# A nanobody against a gamma-glutamylcyclotransferase family protein

A glutamate on a loop of the target, a gamma-glutamylcyclotransferase family protein, offered its negative charge to a cluster of basic side chains on the starting nanobody. All structures and binding outcomes described here were predicted, and none was measured.

Target sequence: MLTIYVFVYGTLRAGESNDVARAAEARAIAQPRLIGEATLRGHLYDFGAYPGLVRDDTAQPVRGEVYEMVQALLPVLDEIEEVYPGEVGLFVREVCEIEVDGRRLSCFYYPIHADRATGLPRIESGDWVDHDRVRRERSTQ

Starting nanobody: QLQLVESGGGLVQAGGSMRLSCAASRNIEDYRVGWHRQAPGKQRELVAKIIGKVTLYADSVKGRFTISRDNTKNTVYLQMNSLKVEDTAVYYCAARSNSGLRTYWGQGTQVTVSS

Here is the predicted structure of the unmutated complex.
């Protein structure tokens, strides 16, 4: 069984709208295994329902989670992020090196191009889950 | 279920303009909406997509086509200017919610650009 590592920073995170564990369950694919929390330096932008990450090694950390998962789950994540061969899209799939749980892992992740972030608000904390939680609590008042 | 109905297609001369409409059966503010086209004998291709306030265009139409959304009418538009014979195709509207995996498609509208 081939496995991969994925870094998630937005709606794929635990408890969020596209939670990777729920995505796997919906497709009867083996559950991903949480390796640990990690960060990736960059700018996190707010699209309302989801964030987008622009890499910048000089920026503050963006919080995320690293999962080990079977390779069969990768096409599901691509579908969620609308990453299709030969098609222009908001997100792209890339690989980066992530330090997590005392290990250095090559992880897939889904950044956006910087030109897609023009005029969008920044999530200064770098933490989508905290930002989304505060937003939801505010809307229930 | 989301239903999408395209309208506005027809015959137009090269260099002309045309606006397509995609009327949705319910509010689509939280949907990613795109226009695709399929010319005879070719694969369907993305033409334009609107995701929140962000618009994306295929290179072949950039600068000539504009996608826009009117959430009060549950409608997405494709304004097509400087039309070329190569733009002849059936144009389809497609939508997917931000948190779902299902894509809903309209039945398409024919655009024919004559020289």
């Amino acid at each position: 069984m081939l496995t991969i590592y994925v870094f998630v920073y937005g709606t794929l995170r635990a408890g969020e709208s596209n939670d990777v564990a729920r995505a796997a369950e919906a497709r009867a694919i083996a559950q991903p295994r949480l390796i640990g929390e990690a960060t990736l330096r960059g700018h996190l932008y707010d699209f309302g329902a989801y964030p987008g990450l622009v890499r910048d090694d000089t920026a503050q950390p963006v919080r995320g989670e690293v999962y080990e998962m079977v390779q069969a789950l990768l096409p599901v994540l691509d579908e969620i992020e609308e990453v299709y061969p030969g098609e222009v899209g908001l997100f792209v799939r890339e690989v980066c090196e992530i330090e997590v749980d005392g290990r250095r892992l090559s992880c897939f992740y889904y950044p956006i191009h910087a030109d897609r972030a023009t005029g969008l608000p920044r999530i200064e904390s770098g933490d989508w889950v905290d930002h989304d939680r505060v937003r939801r609590e505010r809307s229930t008042q | 279920q989301l239903q999408l109905v395209e309208s506005g297609g027809g015959l137009v001369q090269a260099g002309g303009s045309m606006r397509l409409s995609c009327a949705a059966s319910r509010n689509i503010e939280d949907y990613r909406v795109g226009w695709h086209r399929q010319a005879p004998g070719k694969q369907r291709e993305l033409v334009a997509k609107i995701i929140g306030k962000v618009t994306l265009y295929a290179d072949s139409v950039k600068g000539r086509f504009t996608i826009s959304r009117d959430n009060t009418k549950n409608t997405v538009y494709l304004q097509m200017n400087s039309l070329k014979v190569e733009d002849t195709a059936v144009y389809y509207c497609a939508a997917r919610s931000n948190s779902g995996l299902r894509t809903y498609w309209g039945q398409g509208t024919q655009v024919t650009v004559s020289s």

Residues are numbered sequentially along each chain, not by an antibody scheme. The glutamate was target Glu82, and the binder met it with Arg32, Lys49 and Arg96. The site also included the target's aromatic Phe47 and Tyr50 and a loop from Glu87 to Leu90. Each trial edited the best design so far, called the parent sequence.

## Trial 1: K49H and R96L

Binder Lys49, in CDR2, formed salt bridges with target Glu82 and Glu87. Arg96, in CDR3, hydrogen-bonded to the backbone of target Glu79 and Ile80. With histidine and leucine in their places, the design was far less likely to bind, by the model. No reliable pose emerged, plausibly because both edits withdrew positive charge from an acidic surface.

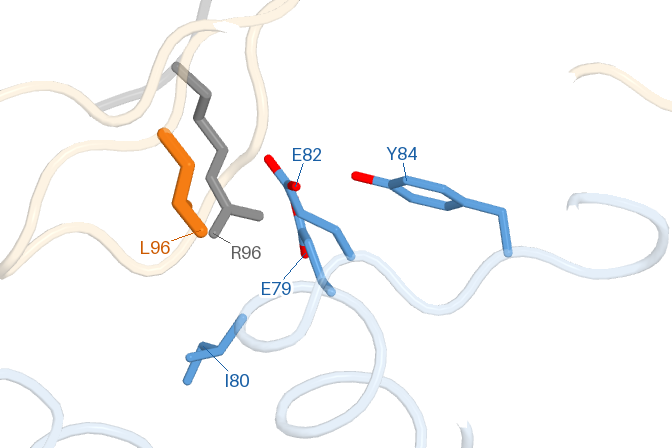
R96L beside target Glu79, Ile80 and Glu82, with the old side chain gray, the new one orange and target residues blue. Each close-up shows one of several predicted models, with close polar atoms joined by dashes; the description keeps to bonds found in a majority of the models.

## Trial 2: R32G and N98D

Arg32, in CDR1, paired with target Glu82, while Asn98, in CDR3, rested against target Ala49 and Tyr50 and made a backbone hydrogen bond with Asn18. The model judged the variant far less likely to bind and could not place it confidently. Removing a cation while adding a carboxylate probably suited the acidic site poorly.

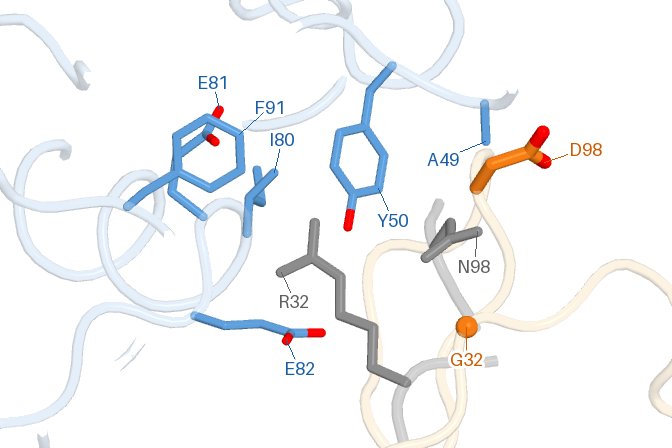
N98D and R32G with target Ala49, Tyr50, Glu81 and Glu82.

## Trial 3: R96L and N98R

Arginine left binder position 96, where it held the target backbone at Glu79 and Ile80, and replaced the asparagine beside target Tyr50. Binding became far less likely, by the model, and the pose was uncertain. Net charge was unchanged, suggesting that the placement of side chains mattered.

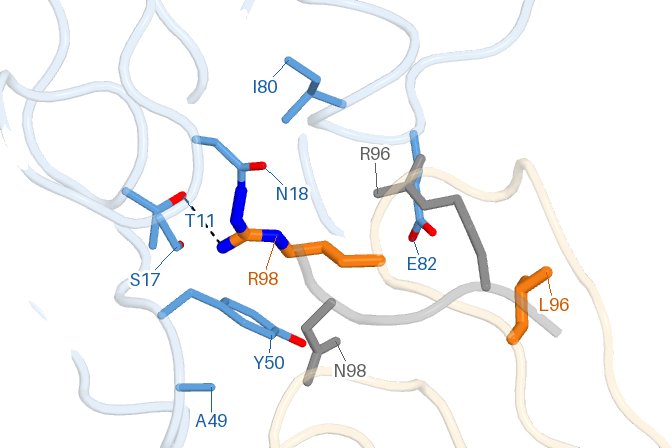
N98R and R96L with target Asn18, Tyr50, Ile80 and Glu82.

## Trial 4: I51A and N98L

Ile51, in CDR2, lay against target Tyr50 and Leu90. It was shortened to alanine, and binder Asn98, also touching Tyr50, became leucine. This design was predicted to be far less likely to bind. It had no dependable pose, and poorer packing around the tyrosine was one possible cause.

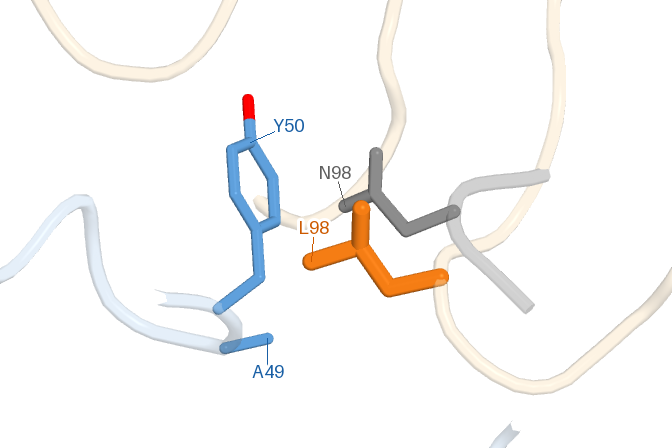
N98L beside target Ala49 and Tyr50.

## Trial 5: R32T and L56F

Threonine replaced binder Arg32, a partner of target Glu82. Phenylalanine replaced CDR2 Leu56, which nestled against target Val88, Gly89, Leu90 and Arg116. The model found binding far less likely and settled on no clear arrangement. Threonine could not supply a salt bridge, and the rigid ring may have fitted the loop poorly.

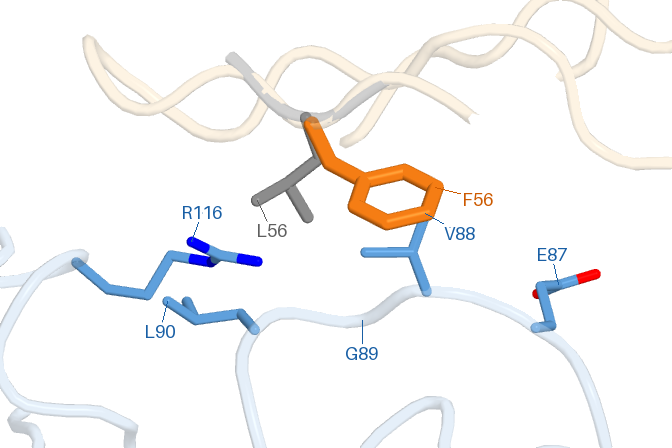
L56F, laid onto the parent's pose, with target Val88, Gly89, Leu90 and Arg116.

## Trial 6: Y57V and S99R

Tyr57, in CDR2, only grazed target Val88, and Ser99, in CDR3, sat against target Ser17. Changing them to valine and arginine left the nanobody far less likely to bind, by the model, with no trustworthy pose. Such modest contacts did not explain so large a loss, although arginine may have been too bulky.

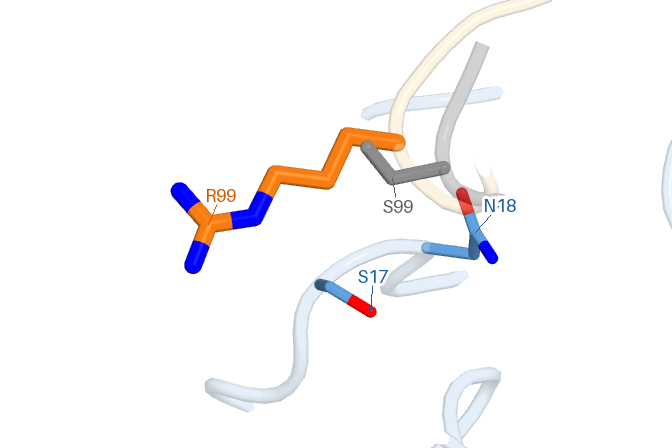
S99R beside target Ser17 and Asn18.

## Trial 7: I51M and N98W

Binder Ile51 and Asn98, both neighbors of target Tyr50, became methionine and tryptophan. By the model, the result was less likely to bind, and the starting design remained the parent sequence. New contacts could not be assigned. Flexible methionine or the large indole may have disturbed the fit around the tyrosine.

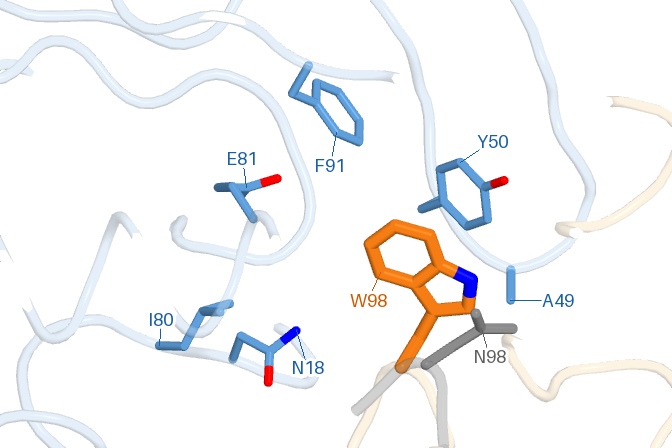
N98W with target Asn18, Ala49, Tyr50 and Ile80.

## Trial 8: G52S and N98F

Gly52, in CDR2, had no steady target contact and became serine. Binder Asn98, against target Ala49 and Tyr50, became phenylalanine. The model rated this design more likely to bind, and both edits were carried forward.

Phe98 kept the asparagine's contacts and also reached target Thr11, while Ser52 brushed target Phe47. Binder Arg96 gained a salt bridge with target Glu82 but stopped packing against Ile80. A phenyl ring plausibly suited the surface beside Tyr50, though its effect could not be separated from the serine's.

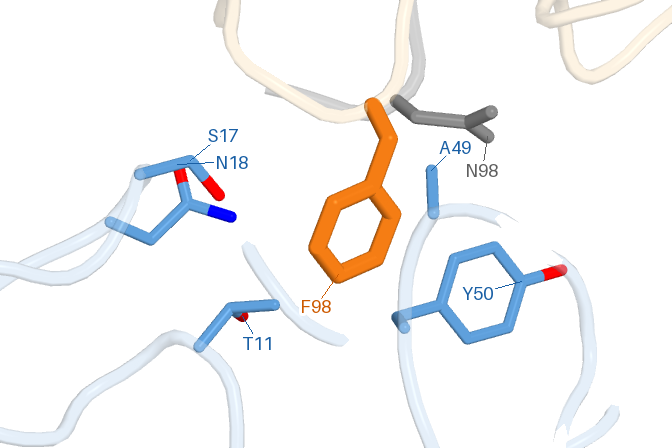
N98F with target Thr11, Asn18, Ala49 and Tyr50.

## Trial 9: L56M and L101Q

Methionine replaced binder Leu56, which touched target Val88 through Leu90 and Arg116. Glutamine replaced CDR3 Leu101, which touched target Ile80. The variant was less likely to bind than the new parent sequence, by the model.

Met56 kept the same partners, but Gln101 traded the Ile80 contact for a hydrogen bond to target Arg27. Binder Arg96 also lost its bond to the Ile80 backbone and its packing against target Glu82. The new polar contact apparently did not repay these losses.

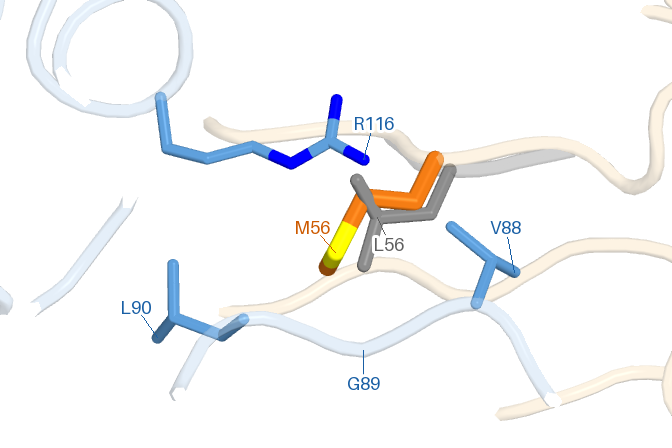
L56M with target Val88, Gly89, Leu90 and Arg116.

## Trial 10: S52G, V54F and L101N

Binder Ser52, lightly touching target Phe47, reverted to glycine. Val54, a CDR2 residue against that same ring, became phenylalanine, and binder Leu101, against target Ile80, became asparagine. Binding was predicted to be far less likely, and no firm pose was found. Crowding at Phe47 or loss of nonpolar contact at Ile80 could have contributed.

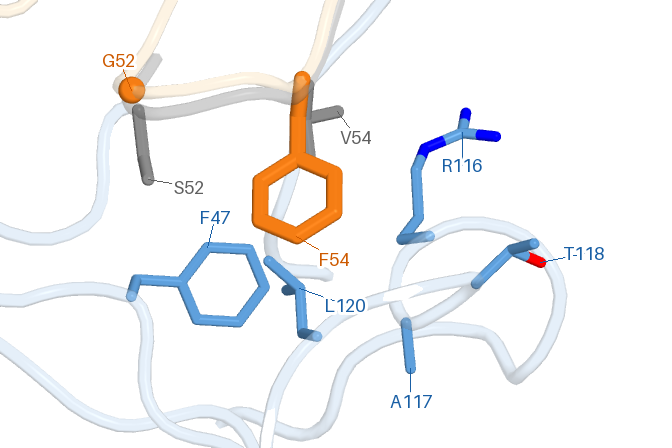
V54F and S52G, laid onto the parent's pose, with target Phe47, Arg116 and Leu120.

## Trial 11: I51A and K53L

Alanine replaced binder Ile51, which touched target Tyr50 and Leu90, and leucine replaced CDR2 Lys53, which just reached target Leu120. The pair made binding less likely, by the model.

Binder Leu53 and Val54 now leaned on Leu120, but Ala51 only skimmed target Phe47, Tyr50 and Leu90, and binder Lys49 lost its salt bridge with target Glu87. The added packing seemed insufficient to offset what was lost.

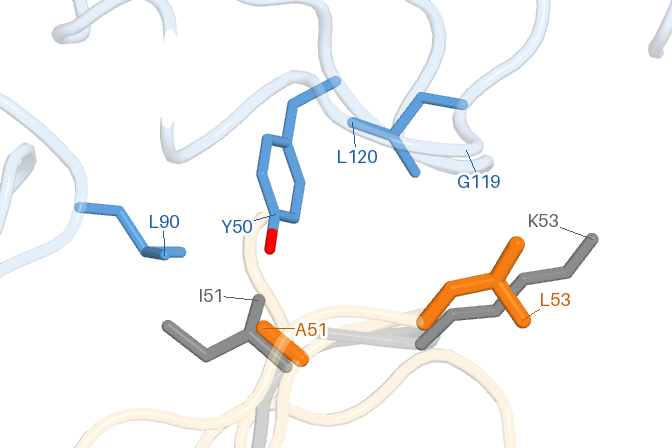
I51A and K53L with target Tyr50, Leu90 and Leu120.

## Trial 12: K49M, I51A and L56Y

These CDR2 edits changed the lysine paired with target Glu82 and Glu87, the isoleucine against target Tyr50 and Leu90, and the leucine on the target's Val88 loop. The model considered the design far less likely to bind and gave no convincing placement. Lost charge, reduced packing and added bulk were all plausible causes.

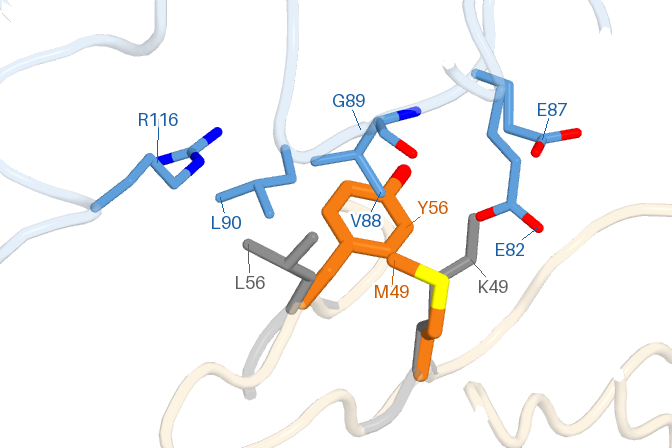
L56Y and K49M, laid onto the parent's pose, with target Glu82, Glu87, Val88 and Leu90.

## Trial 13: K49R, K53D and R96E

Binder Lys49 and Arg96, both salt-bridged to target Glu82, became arginine and glutamate, and binder Lys53, near target Leu120, became aspartate. By the model, this variant was far less likely to bind. Its pose was unresolved, but Glu96 would be expected to repel Glu82 and could not replace arginine as a hydrogen-bond donor to the target backbone.

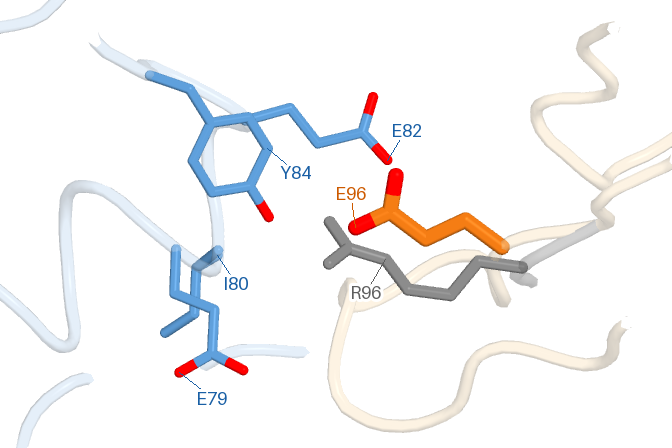
R96E, laid onto the parent's pose, with target Glu79, Ile80 and Glu82.

## Trial 14: E29D, K53P and G100S

Neither Glu29 in CDR1 nor Gly100 in CDR3 had a steady partner, and binder Lys53 only grazed target Leu120. With aspartate at 29, proline at 53 and serine at 100, the design was far more likely to bind, by the model, and became the parent sequence.

Pro53 lay against target Phe47 and Leu120, Ser100 brushed target Asn18, and Asp29 made no lasting contact. Binder Ile51 and Ser52 gained backbone hydrogen bonds with target Tyr50, and binder Leu101 reached target Arg27. Proline restricts backbone rotation and may have held CDR2 in a complementary shape, though no variant isolated it.

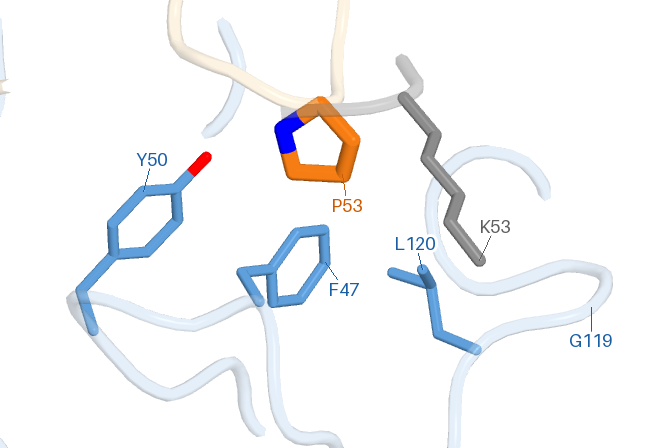
K53P with target Phe47, Tyr50 and Leu120.

## Trial 15: R32H, P53T and F98L

Histidine replaced binder Arg32, which engaged target Glu82 and the Ile80 backbone. Threonine replaced the proline against target Phe47 and Leu120, and leucine replaced the phenylalanine against target Ala49 and Tyr50. The model found the variant less likely to bind.

His32 hydrogen-bonded to target Tyr50 and Glu82 but formed no salt bridge. Thr53 scarcely reached Leu120, Leu98 kept only Tyr50, and the backbone bonds of binder Ile51 and Ser52 to that tyrosine disappeared. This was consistent with proline shaping the loop, although each edit shed contacts.

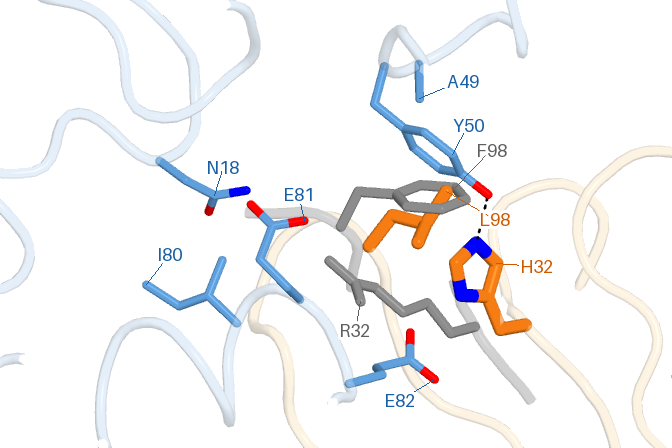
R32H and F98L with target Asn18, Tyr50, Ile80 and Glu82.

## Trial 16: T55I and T103V

Thr55, in CDR2, lightly touched target Arg116, and Thr103, in CDR3, had no steady contact. Changing them to isoleucine and valine made binding more likely, by the model, and both edits were kept.

Neither new side chain touched the target consistently. Binder Phe98 regained contact with target Thr11 and binder Leu101 reached target Val76, while binder Arg96 lost its packing against target Glu82. The contacts did not clearly explain the gain, which may have been indirect.

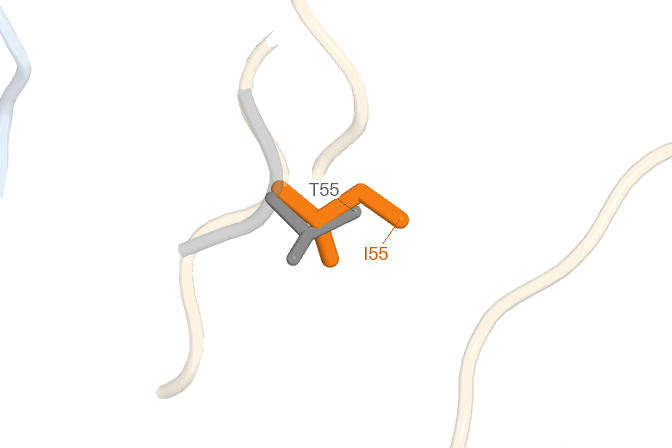
T55I, with no target residue close enough to be drawn.

## The resulting design

The best design came from trial 16 and carried E29D, G52S, K53P, T55I, N98F, G100S and T103V. By the model, it was far more likely to bind than the starting nanobody, and its interface was predicted with confidence.

Final sequence: QLQLVESGGGLVQAGGSMRLSCAASRNIDDYRVGWHRQAPGKQRELVAKIISPVILYADSVKGRFTISRDNTKNTVYLQMNSLKVEDTAVYYCAARSFSSLRVYWGQGTQVTVSS

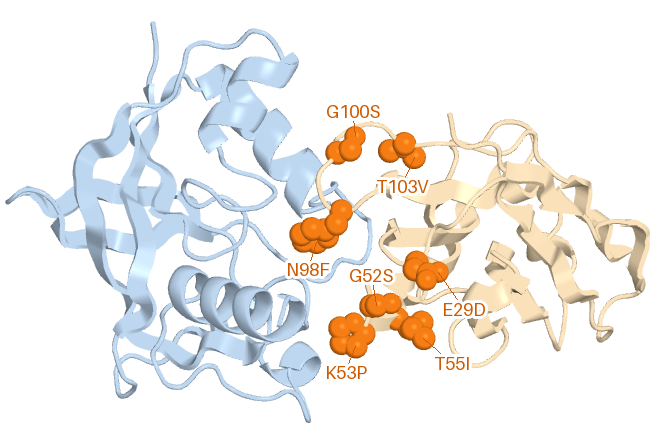
The whole final complex, with the target pale blue, the binder pale orange and side chains that differ from the start as orange spheres.

## What this target wants from a binder

The predictions favored a basic cluster of binder Arg32, Lys49 and Arg96 around target Glu82, extending to Glu87 and the backbone of Glu79 and Ile80. Around it they favored nonpolar binder side chains: Ile51 and Phe98 against target Tyr50, Pro53 and Val54 against target Phe47, Leu56 on the target's Val88 loop, and Leu101 against target Val76 and Ile80. The preferred CDR2 shape also let its backbone hydrogen-bond with Tyr50.

The predictions disfavored designs that removed or reversed the cluster's charges, shortened Ile51, made position 101 polar, or put bulkier residues at binder positions 54, 56 or 99. Because every trial combined edits, these preferences are firmer as a pattern than at any single position.